# Editing a nanobody against a Verrucomicrobiae sulfurtransferase

The starting design was a 113-residue nanobody that sat against a largely helical patch of a sulfurtransferase from Verrucomicrobiae, using CDR2, CDR3 and part of its framework. Every structure and every effect on binding described here was computed rather than measured.

Target sequence, possibly a single domain of the protein: MKKIIALIAVIFAVNVQAGEYPDISIADLEKAIKSGKVAIIDVNGKNSYTKRGHIPGAVSFSNKDALAKQLSKVGKDTLVVAYCGSSRCSAYKRGASAAEALGYKNVKHLSAGIAGWIKAGKKVAKK

Starting nanobody: QVQLQESGGGLVQPGGSLRLSCAASGTLVSESTMGWYRQAPGKERELVASILSFGTPHYAESVEGRFTISRDNVKNTLYLQMNSLKPEDTAMYYCRDLDANSWGQGTQVTVSS

Computed backbone of the complex, before any changes:
């Protein structure tokens, strides 16, 4: 009797790709930044964004007007990358889900987060 | 755990209206990015309408101007008002909390000529 919910979940498996946000490597994100064909969402809060820093070109999820403006500059098939603090952080999902909700079809996350980006010796912006 | 229960589907003639409801528990519709998806037989599930946690709605081009997403924060319920319905709107409609990646069971909408 308690397994009826599991049967419903199996029925929904036909649409398995919705809400899945594949990982992107630091190297591939750097390539996308150089090409100018990526939108990047920092989901770490305003204090982290300005003091710890953010990936160059990232918009803060906390700044809704800037987020909407940045996403409106790119087509719906453009790569959108969300990230938060590190591989243990799941807050990136709020930025990724917002992009999906706005109709962007190519949404990924950087599992390394801002901590992994810095640890890899990459430059940050503090704005 | 997030649970979502859709209702309000049914059979309607072209040009008619329906309002779908999605009662939520384990989440607050006022604080989550919420959406309505639909799947017609043999087709991929598609986003129909969404409302971001901060209130901004978004609509698929095919429903813009005909459908309205809204939420009632007191009843913790998401709505989809569907006007000027067409046969191509026939589908199973699903409520989703995108932040939690949780789905309802769906409610059938059939627009019959």
């Amino acid at each position: 009797m308690k397994k009826i919910i599991a049967l419903i979940a199996v029925i929904f498996a036909v649409n398995v790709q919705a809400g899945e946000y594949p990982d992107i490597s630091i190297a591939d994100l750097e390539k996308a930044i150089k090409s100018g064909k990526v939108a990047i969402i920092d989901v770490n809060g305003k204090n982290s964004y300005t003091k710890r820093g953010h990936i160059p070109g990232a918009v803060s999820f906390s700044n809704k007007d800037a987020l909407a403006k940045q996403l409106s500059k790119v087509g719906k098939d453009t790569l959108v990358v969300a990230y938060c603090g590190s591989s243990r952080c799941s807050a990136y999902k709020r930025g990724a889900s917002a992009a999906e909700a706005l109709g962007y079809k190519n949404v990924k996350h950087l599992s390394a987060g801002i901590a992994g980006w810095i640890k890899a010796g990459k430059k940050v912006a503090k704005k | 755990q997030v649970q979502l229960q859709e209702s309000g589907g049914g059979l309607v003639q072209p040009g008619g209206s329906l309002r779908l409801s999605c009662a939520a528990s384990g989440t607050l519709v006022s604080e989550s990015t919420m959406g309505w998806y639909r799947q017609a037989p043999g087709k991929e599930r598609e986003l129909v309408a969404s409302i971001l946690s901060f209130g901004t709605p978004h609509y698929a081009e095919s429903v813009e101007g005909r459908f309205t997403i809204s939420r009632d924060n007191v009843k913790n319920t998401l709505y989809l008002q569907m006007n000027s319905l067409k046969p191509e709107d026939t589908a199973m409609y699903y409520c989703r909390d995108l932040d939690a990646n949780s789905w309802g069971q769906g409610t059938q909408v059939t627009v019959s000529s």

Residues are numbered sequentially along each chain, without an antibody numbering scheme. Most of the interface lay along the target's helical stretch from R94 to L102. Binder L47, S50 and L98 gathered around target A101, while binder L52 and H58 met target L102. Target E100 took a hydrogen bond from binder Y37 and a salt bridge from binder R96. Binder D99 paired with target R94 and hydrogen-bonded to target S97, and binder F54 rested against target K64.

## 1. P to L at position 57

The prediction suggested that P to L at position 57 left affinity for the target higher. Neither residue kept up contact with the target from this CDR2 position, but the neighbours gained: binder L52 now reached target A101, and binder H58 reached target A101 and G103. Proline restricts the backbone, so replacing it may have let the loop settle closer. This design became the running best.

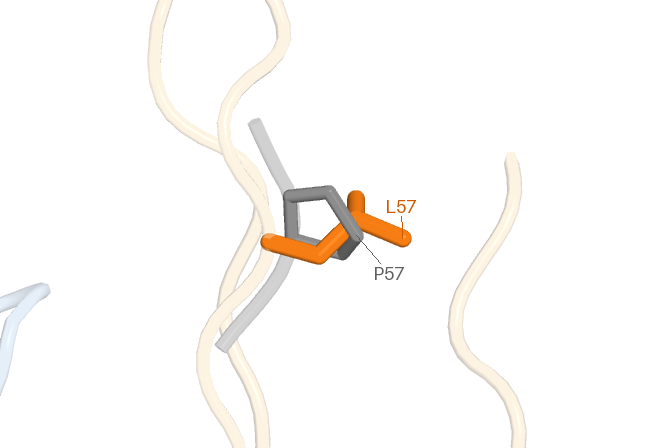
P to L at position 57, with the old side chain gray and the new one orange; target residues, blue in other close-ups, are too distant to be drawn. The close-ups each come from a single predicted structure, whose polar contacts are dashed; the text goes by what most predictions agree on, which may be fewer bonds.

## 2. L to G at position 98

With L to G at position 98 applied to the binder, binding was predicted to go down. In CDR3, the leucine had covered target S97, E100 and A101, whereas glycine, having no side chain, only grazed S97. A new hydrogen bond from binder R96 to target Y21 apparently could not repay the lost packing. L98 was kept.

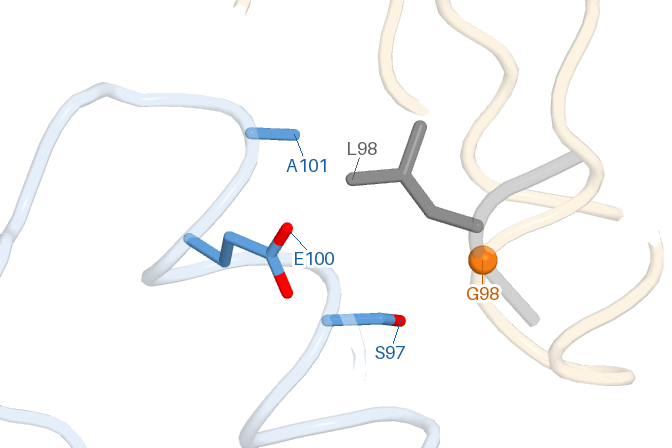
L to G at position 98, beside target S97, E100 and A101.

## 3. R to N at position 96

The binder with R to N at position 96 was a weaker predicted hit than the running best. This CDR3 arginine had leaned on target A18 and formed a salt bridge with target E100. Asparagine, shorter and uncharged, made no lasting contact, which suggested that reach and positive charge were useful here. The edit was dropped.

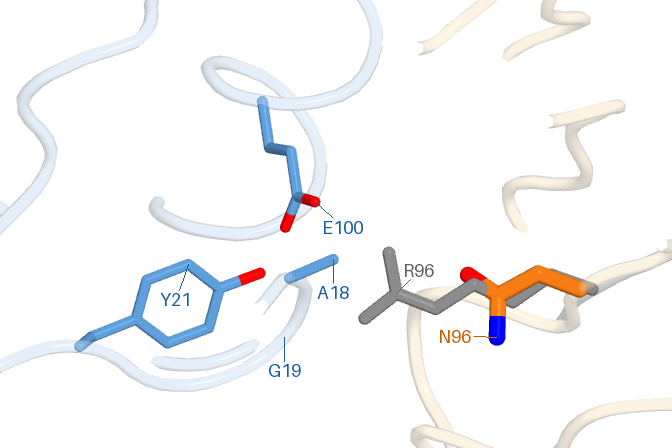
R to N at position 96, with target A18, G19, Y21 and E100.

## 4. S to T at position 32 and S to G at position 50

Binding after S to T at position 32 and S to G at position 50 was improved, as computed. Position 32, in CDR1, had no stable contact either way. In CDR2, S50 had packed against target A101 and hydrogen-bonded to its backbone, while glycine hardly met it. Binder L52 also lost its contact with A101.

These losses did not explain the improvement, and neither edit could be credited alone. Both were carried forward in the new running best.

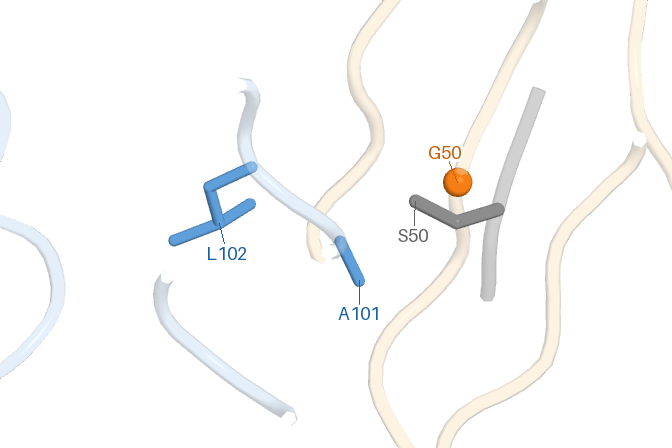
S to G at position 50, facing target A101 and L102.

## 5. L to E at position 98

It appeared that L to E at position 98 left predicted affinity far lower. The design could not be placed reliably on the target, so its contacts were unknown. The leucine had lain against target S97, E100 and A101, and a glutamate there would plausibly trade nonpolar packing for repulsion from E100. The running best stood.

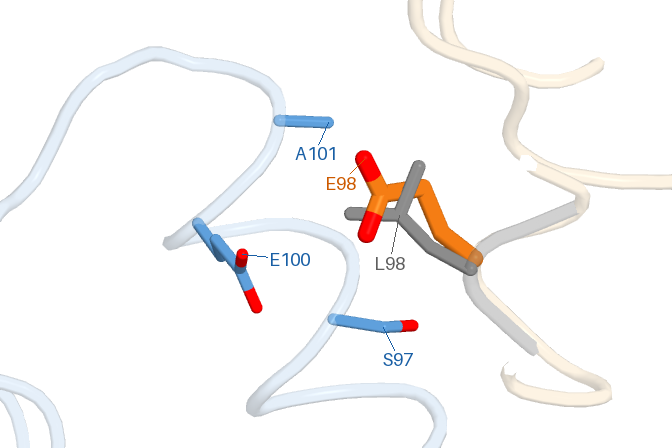
L to E at position 98, overlaid on the earlier design's pose, with target S97, E100 and A101.

## 6. T to Y at position 33

When T to Y at position 33 was applied, computed binding went down sharply. The CDR1 threonine had only brushed target S97, A98 and A101. Tyrosine pressed against target F61, R94, S97 and A98 and hydrogen-bonded to R94, while binder H58 lost target A101.

Added contacts thus did not guarantee a better design. They left the fall unexplained, although the ring may have crowded a tight space. T33 stayed.

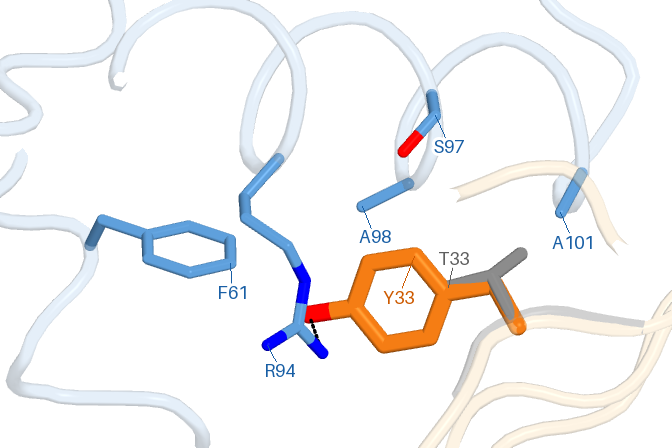
T to Y at position 33, with the old binder overlaid on the new pose, among target F61, R94, S97, A98 and A101.

## 7. L to I at position 52

The binder with L to I at position 52 was modelled as a hit comparable to the running best. Both isomers packed against target A98 and L102 from CDR2, so this nonpolar spot seemed to accept either branching pattern. Binder H58 lost its packing with target A101, and binder D99 with target R94, at no evident cost. L52 was retained.

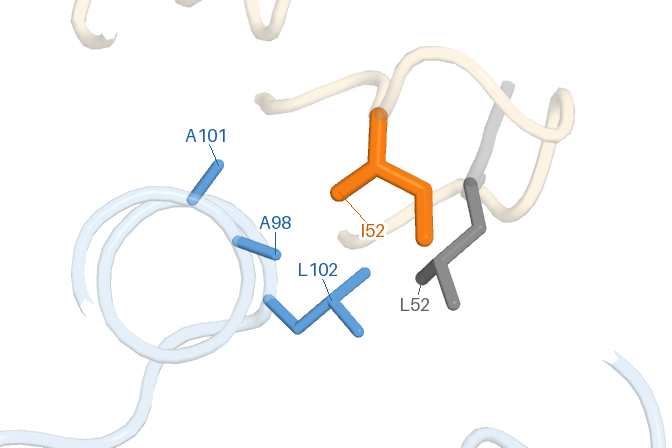
L to I at position 52, against target A98, A101 and L102.

## 8. G to L at position 50 and F to L at position 54

Binding after G to L at position 50 and F to L at position 54 was greatly reduced in the prediction, and no dependable pose emerged. Previously, G50 had lightly touched target A101, and F54 had rested on target K64. Added bulk at one CDR2 site, a lost ring at the other, or both could have been responsible. Neither edit was kept.

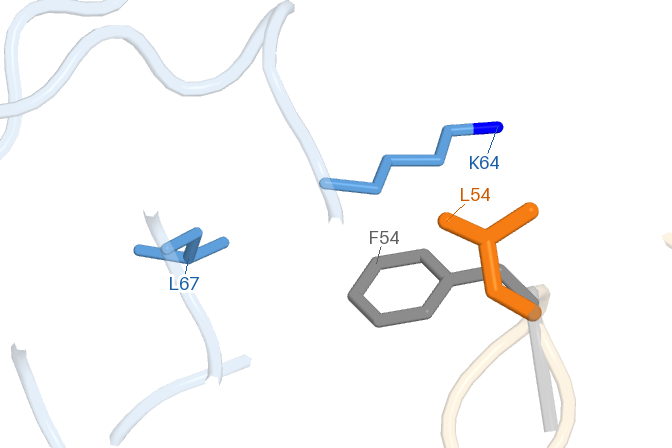
F to L at position 54, overlaid on the earlier design's pose, near target K64 and L67.

## 9. T to S at position 33

It seemed that T to S at position 33 left predicted affinity about where it was. Serine skimmed target S97, A98 and A101 just as threonine had, suggesting that the methyl group mattered little. The backbone of binder E31 gained a hydrogen bond to target R94, while binder H58 lost target A101. The running best did not change.

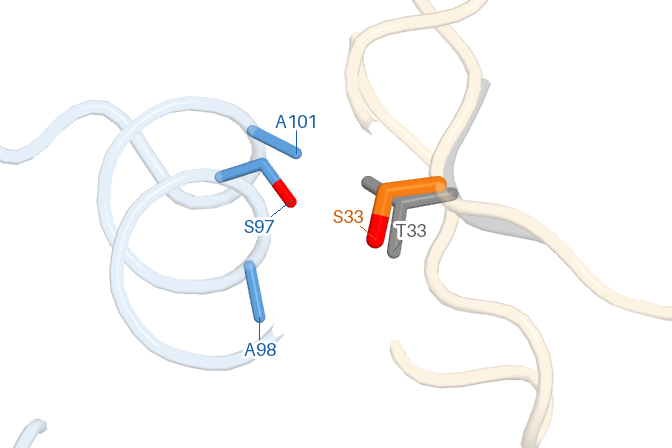
T to S at position 33, beside target S97, A98 and A101.

## 10. T to M at position 33 and H to N at position 58

With T to M at position 33 and H to N at position 58 applied, binding was expected to go down steeply. The design had no trustworthy placement. H58, in CDR2, had packed against target A101, L102 and G103 and hydrogen-bonded to the L102 backbone, which the shorter asparagine may have been unable to match. Methionine also added bulk where T33 had just reached the helix. The effects could not be separated, and both edits were discarded.

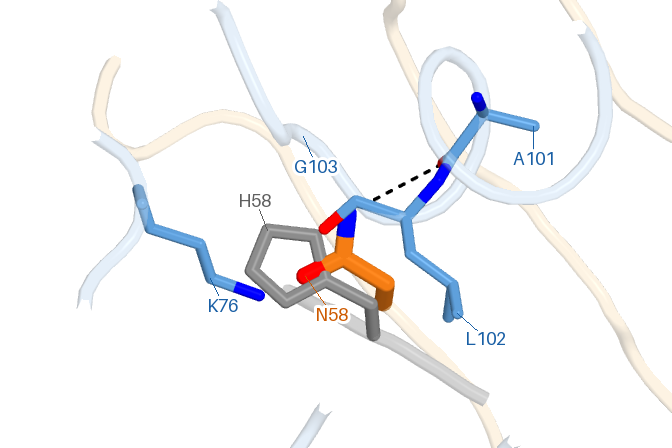
H to N at position 58, with target K76, A101, L102 and G103.

## 11. G to Y at position 50

The binder with G to Y at position 50 was a far weaker predicted hit than the running best, and its position on the target was uncertain. Even glycine had touched target A101 slightly, so there was probably no room for a ring. That reading also fitted design 8, which had put leucine here. G50 remained.

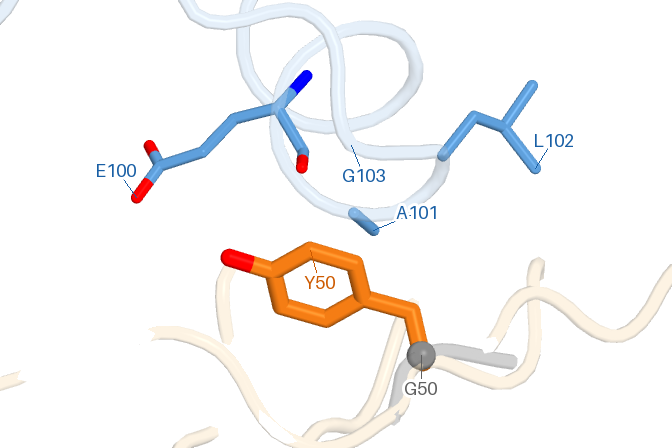
G to Y at position 50, overlaid on the earlier design's pose, with target E100, A101, L102 and G103.

## 12. F to W at position 54

Binding to the target after F to W at position 54 was improved, according to the prediction. Phenylalanine had packed only against target K64, whereas tryptophan also reached target F61 and L67. The larger ring presumably buried more hydrophobic surface, outweighing the loss of packing between binder D99 and target R94. This design became the running best.

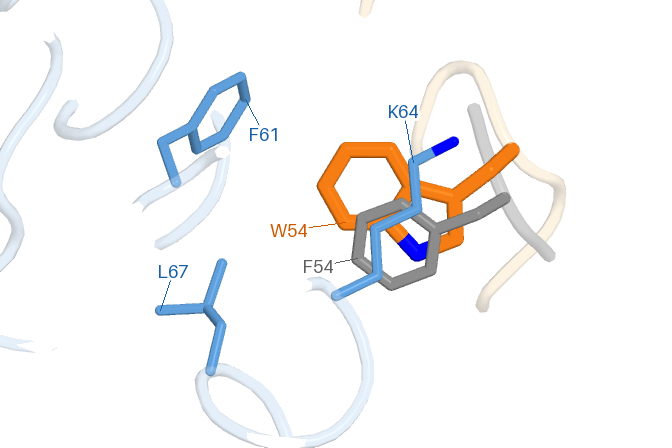
F to W at position 54, against target F61, K64 and L67.

## 13. D to T at position 99

The computation suggested that D to T at position 99 left affinity roughly where it was. By this stage the CDR3 aspartate no longer had its salt bridge to target R94, only the hydrogen bond to target S97. Threonine preserved that bond and packed against R94, so the negative charge appeared dispensable. The running best kept D99.

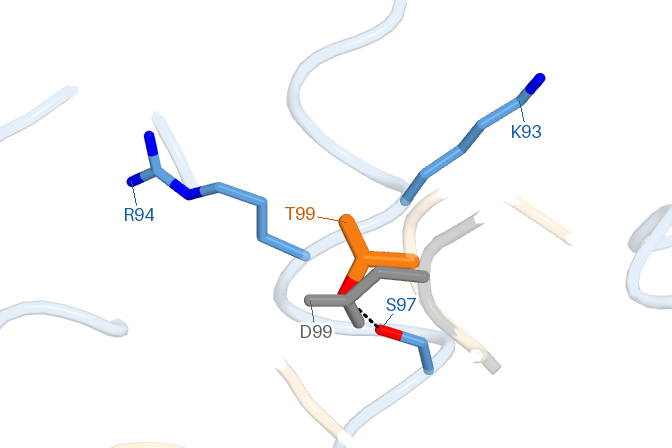
D to T at position 99, near target K93, R94 and S97.

## 14. H to K at position 58

Once H to K at position 58 was applied, modelled binding went far down. Lysine still lay against target L102, but lost histidine's hydrogen bond to that residue's backbone and its packing with target A101 and G103. It also brought a positive charge close to target K76, probably adding repulsion to a poorer fit. The edit was dropped.

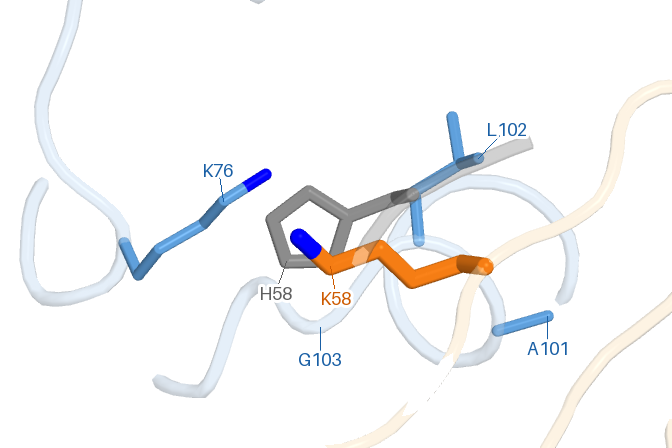
H to K at position 58, with target K76, A101, L102 and G103.

## 15. M to Y at position 34

The binder with M to Y at position 34 was computed to be a weaker hit than the running best. Both residues made only glancing contact with target A101, so the interface offered no explanation. This CDR1 position usually points into a nanobody's core, where tyrosine might have disturbed the loop's support. M34 was kept.

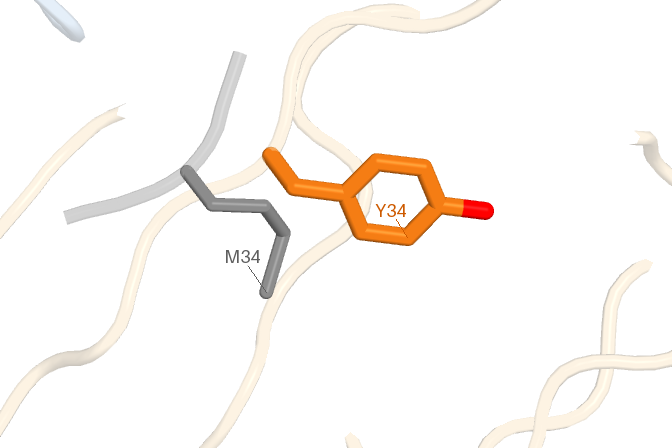
M to Y at position 34, with no target residue near enough to be drawn.

## 16. T to W at position 33 and L to H at position 98

Predicted binding after T to W at position 33 and L to H at position 98 was reduced. Where threonine had barely met the helix, tryptophan packed against target F61, R94, S97 and A98, hydrogen-bonding to S97 and the R94 backbone. Histidine kept leucine's contacts with target E100 and A101, but not S97.

Elsewhere, binder T56 gained target L102, but binder Y37 and D99 lost their hydrogen bonds to the target, and binder H58 lost target A101. New contacts seemed to displace established ones, though neither edit could be blamed alone. Neither was carried forward.

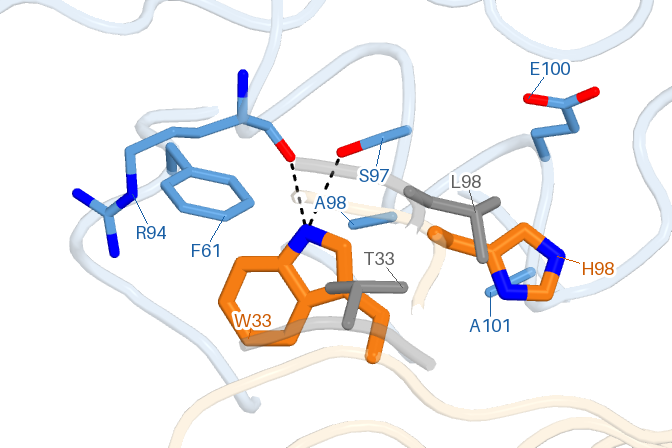
T to W at position 33 and L to H at position 98, with target F61, R94, S97, A98, E100 and A101.

## 17. H to L at position 58

It appeared that H to L at position 58 left computed affinity much lower. Leucine packed against target A101 and L102, but missed G103 and could not hydrogen-bond to the L102 backbone. The nanobody also shifted: binder Y37 lost target E100, and binder L98 lost target S97 and E100.

Gains from binder E31 and D99 to target R94, and from binder W54 to target A98, apparently did not compensate. Histidine's combination of ring and hydrogen bond may have anchored the pose, and it was retained.

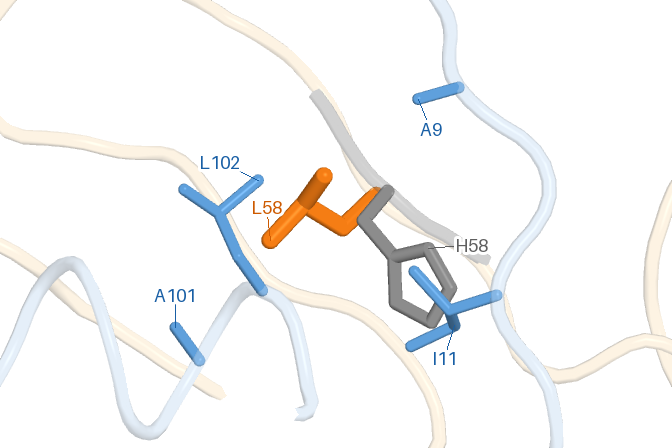
H to L at position 58, with the old binder overlaid on the new pose and target A9, I11, A101 and L102 drawn.

## 18. L to I at position 52 and W to L at position 54

With L to I at position 52 and W to L at position 54 applied, binding was predicted to go down. Isoleucine again held target A98 and L102, but leucine at 54 kept only target K64, giving up F61 and L67. Binder T56 gained target L102, and binder H58 lost target A101. Since the position 52 edit had been neutral in design 7, losing tryptophan was the likelier cause. The running best stood.

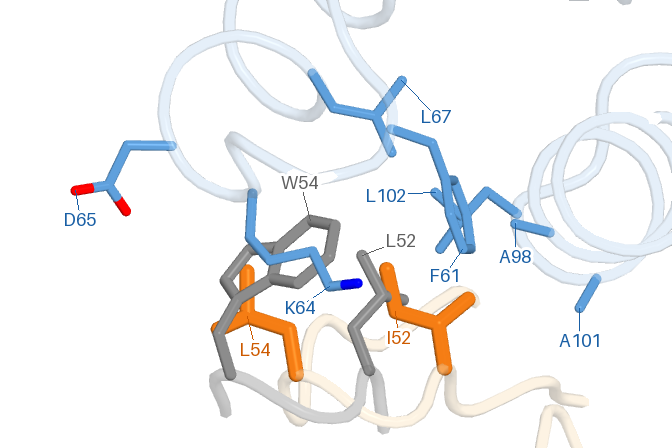
L to I at position 52 and W to L at position 54, with target residues including F61, K64, L67, A98 and L102.

## 19. W to S at position 54 and H to K at position 58

The binder with W to S at position 54 and H to K at position 58 was a much weaker predicted hit than the running best. Serine touched target K64 but no longer F61 or L67. Lysine again kept only its packing with target L102 and sat near the like charge of target K76, while binder D99 regained target R94. Lysine alone had caused a large fall in design 14, so serine's share was unclear. Both edits were dropped.

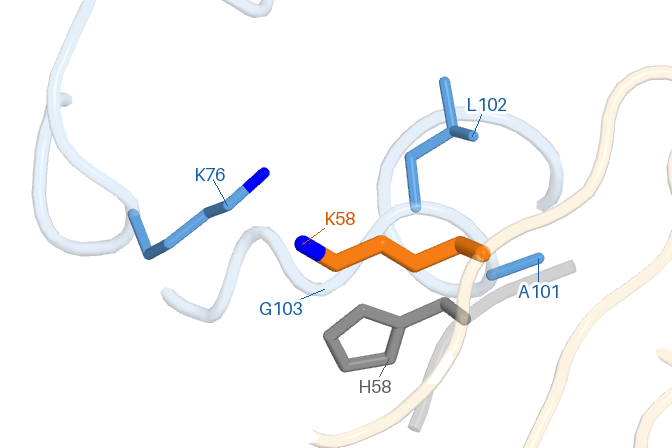
H to K at position 58, beside target K76, A101, L102 and G103.

## The final design and what the target favored

The best design overall was design 12: QVQLQESGGGLVQPGGSLRLSCAASGTLVSETTMGWYRQAPGKERELVAGILSWGTLHYAESVEGRFTISRDNVKNTLYLQMNSLKPEDTAMYYCRDLDANSWGQGTQVTVSS

It carried S to T at position 32, S to G at position 50, F to W at position 54 and P to L at position 57. It was predicted to bind far better than the start, with a confidently modelled interface.

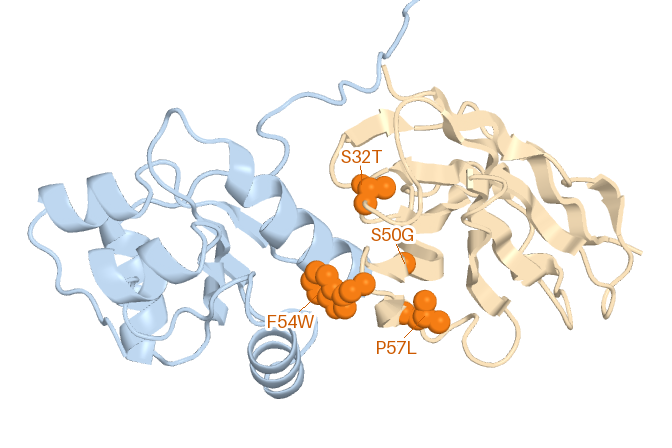
The final complex, with the target pale blue, the binder pale orange and side chains that differ from the start as orange spheres.

The predictions favored a binder that covered target A98, A101 and L102 with aliphatic side chains: leucine at 47 and 98, and leucine or isoleucine at 52. They preferred a large aromatic at 54, where tryptophan spanned target F61, K64 and L67, and histidine at 58, bonded to the backbone of target L102, with leucine rather than proline before it. Polar support came from binder R96, paired with target E20 and E100, and from binder Y37, bonded to E100, although positions 37 and 47 were never varied. Either aspartate or threonine at 99 could bond to target S97.

The predictions also favored keeping binder positions 33 and 50 small, with threonine or serine at 33 and glycine at 50, the latter introduced only alongside another edit. They argued against bulk at those sites, tyrosine at 34, lysine or leucine at 58, asparagine at 96, and glycine or a negative charge at 98.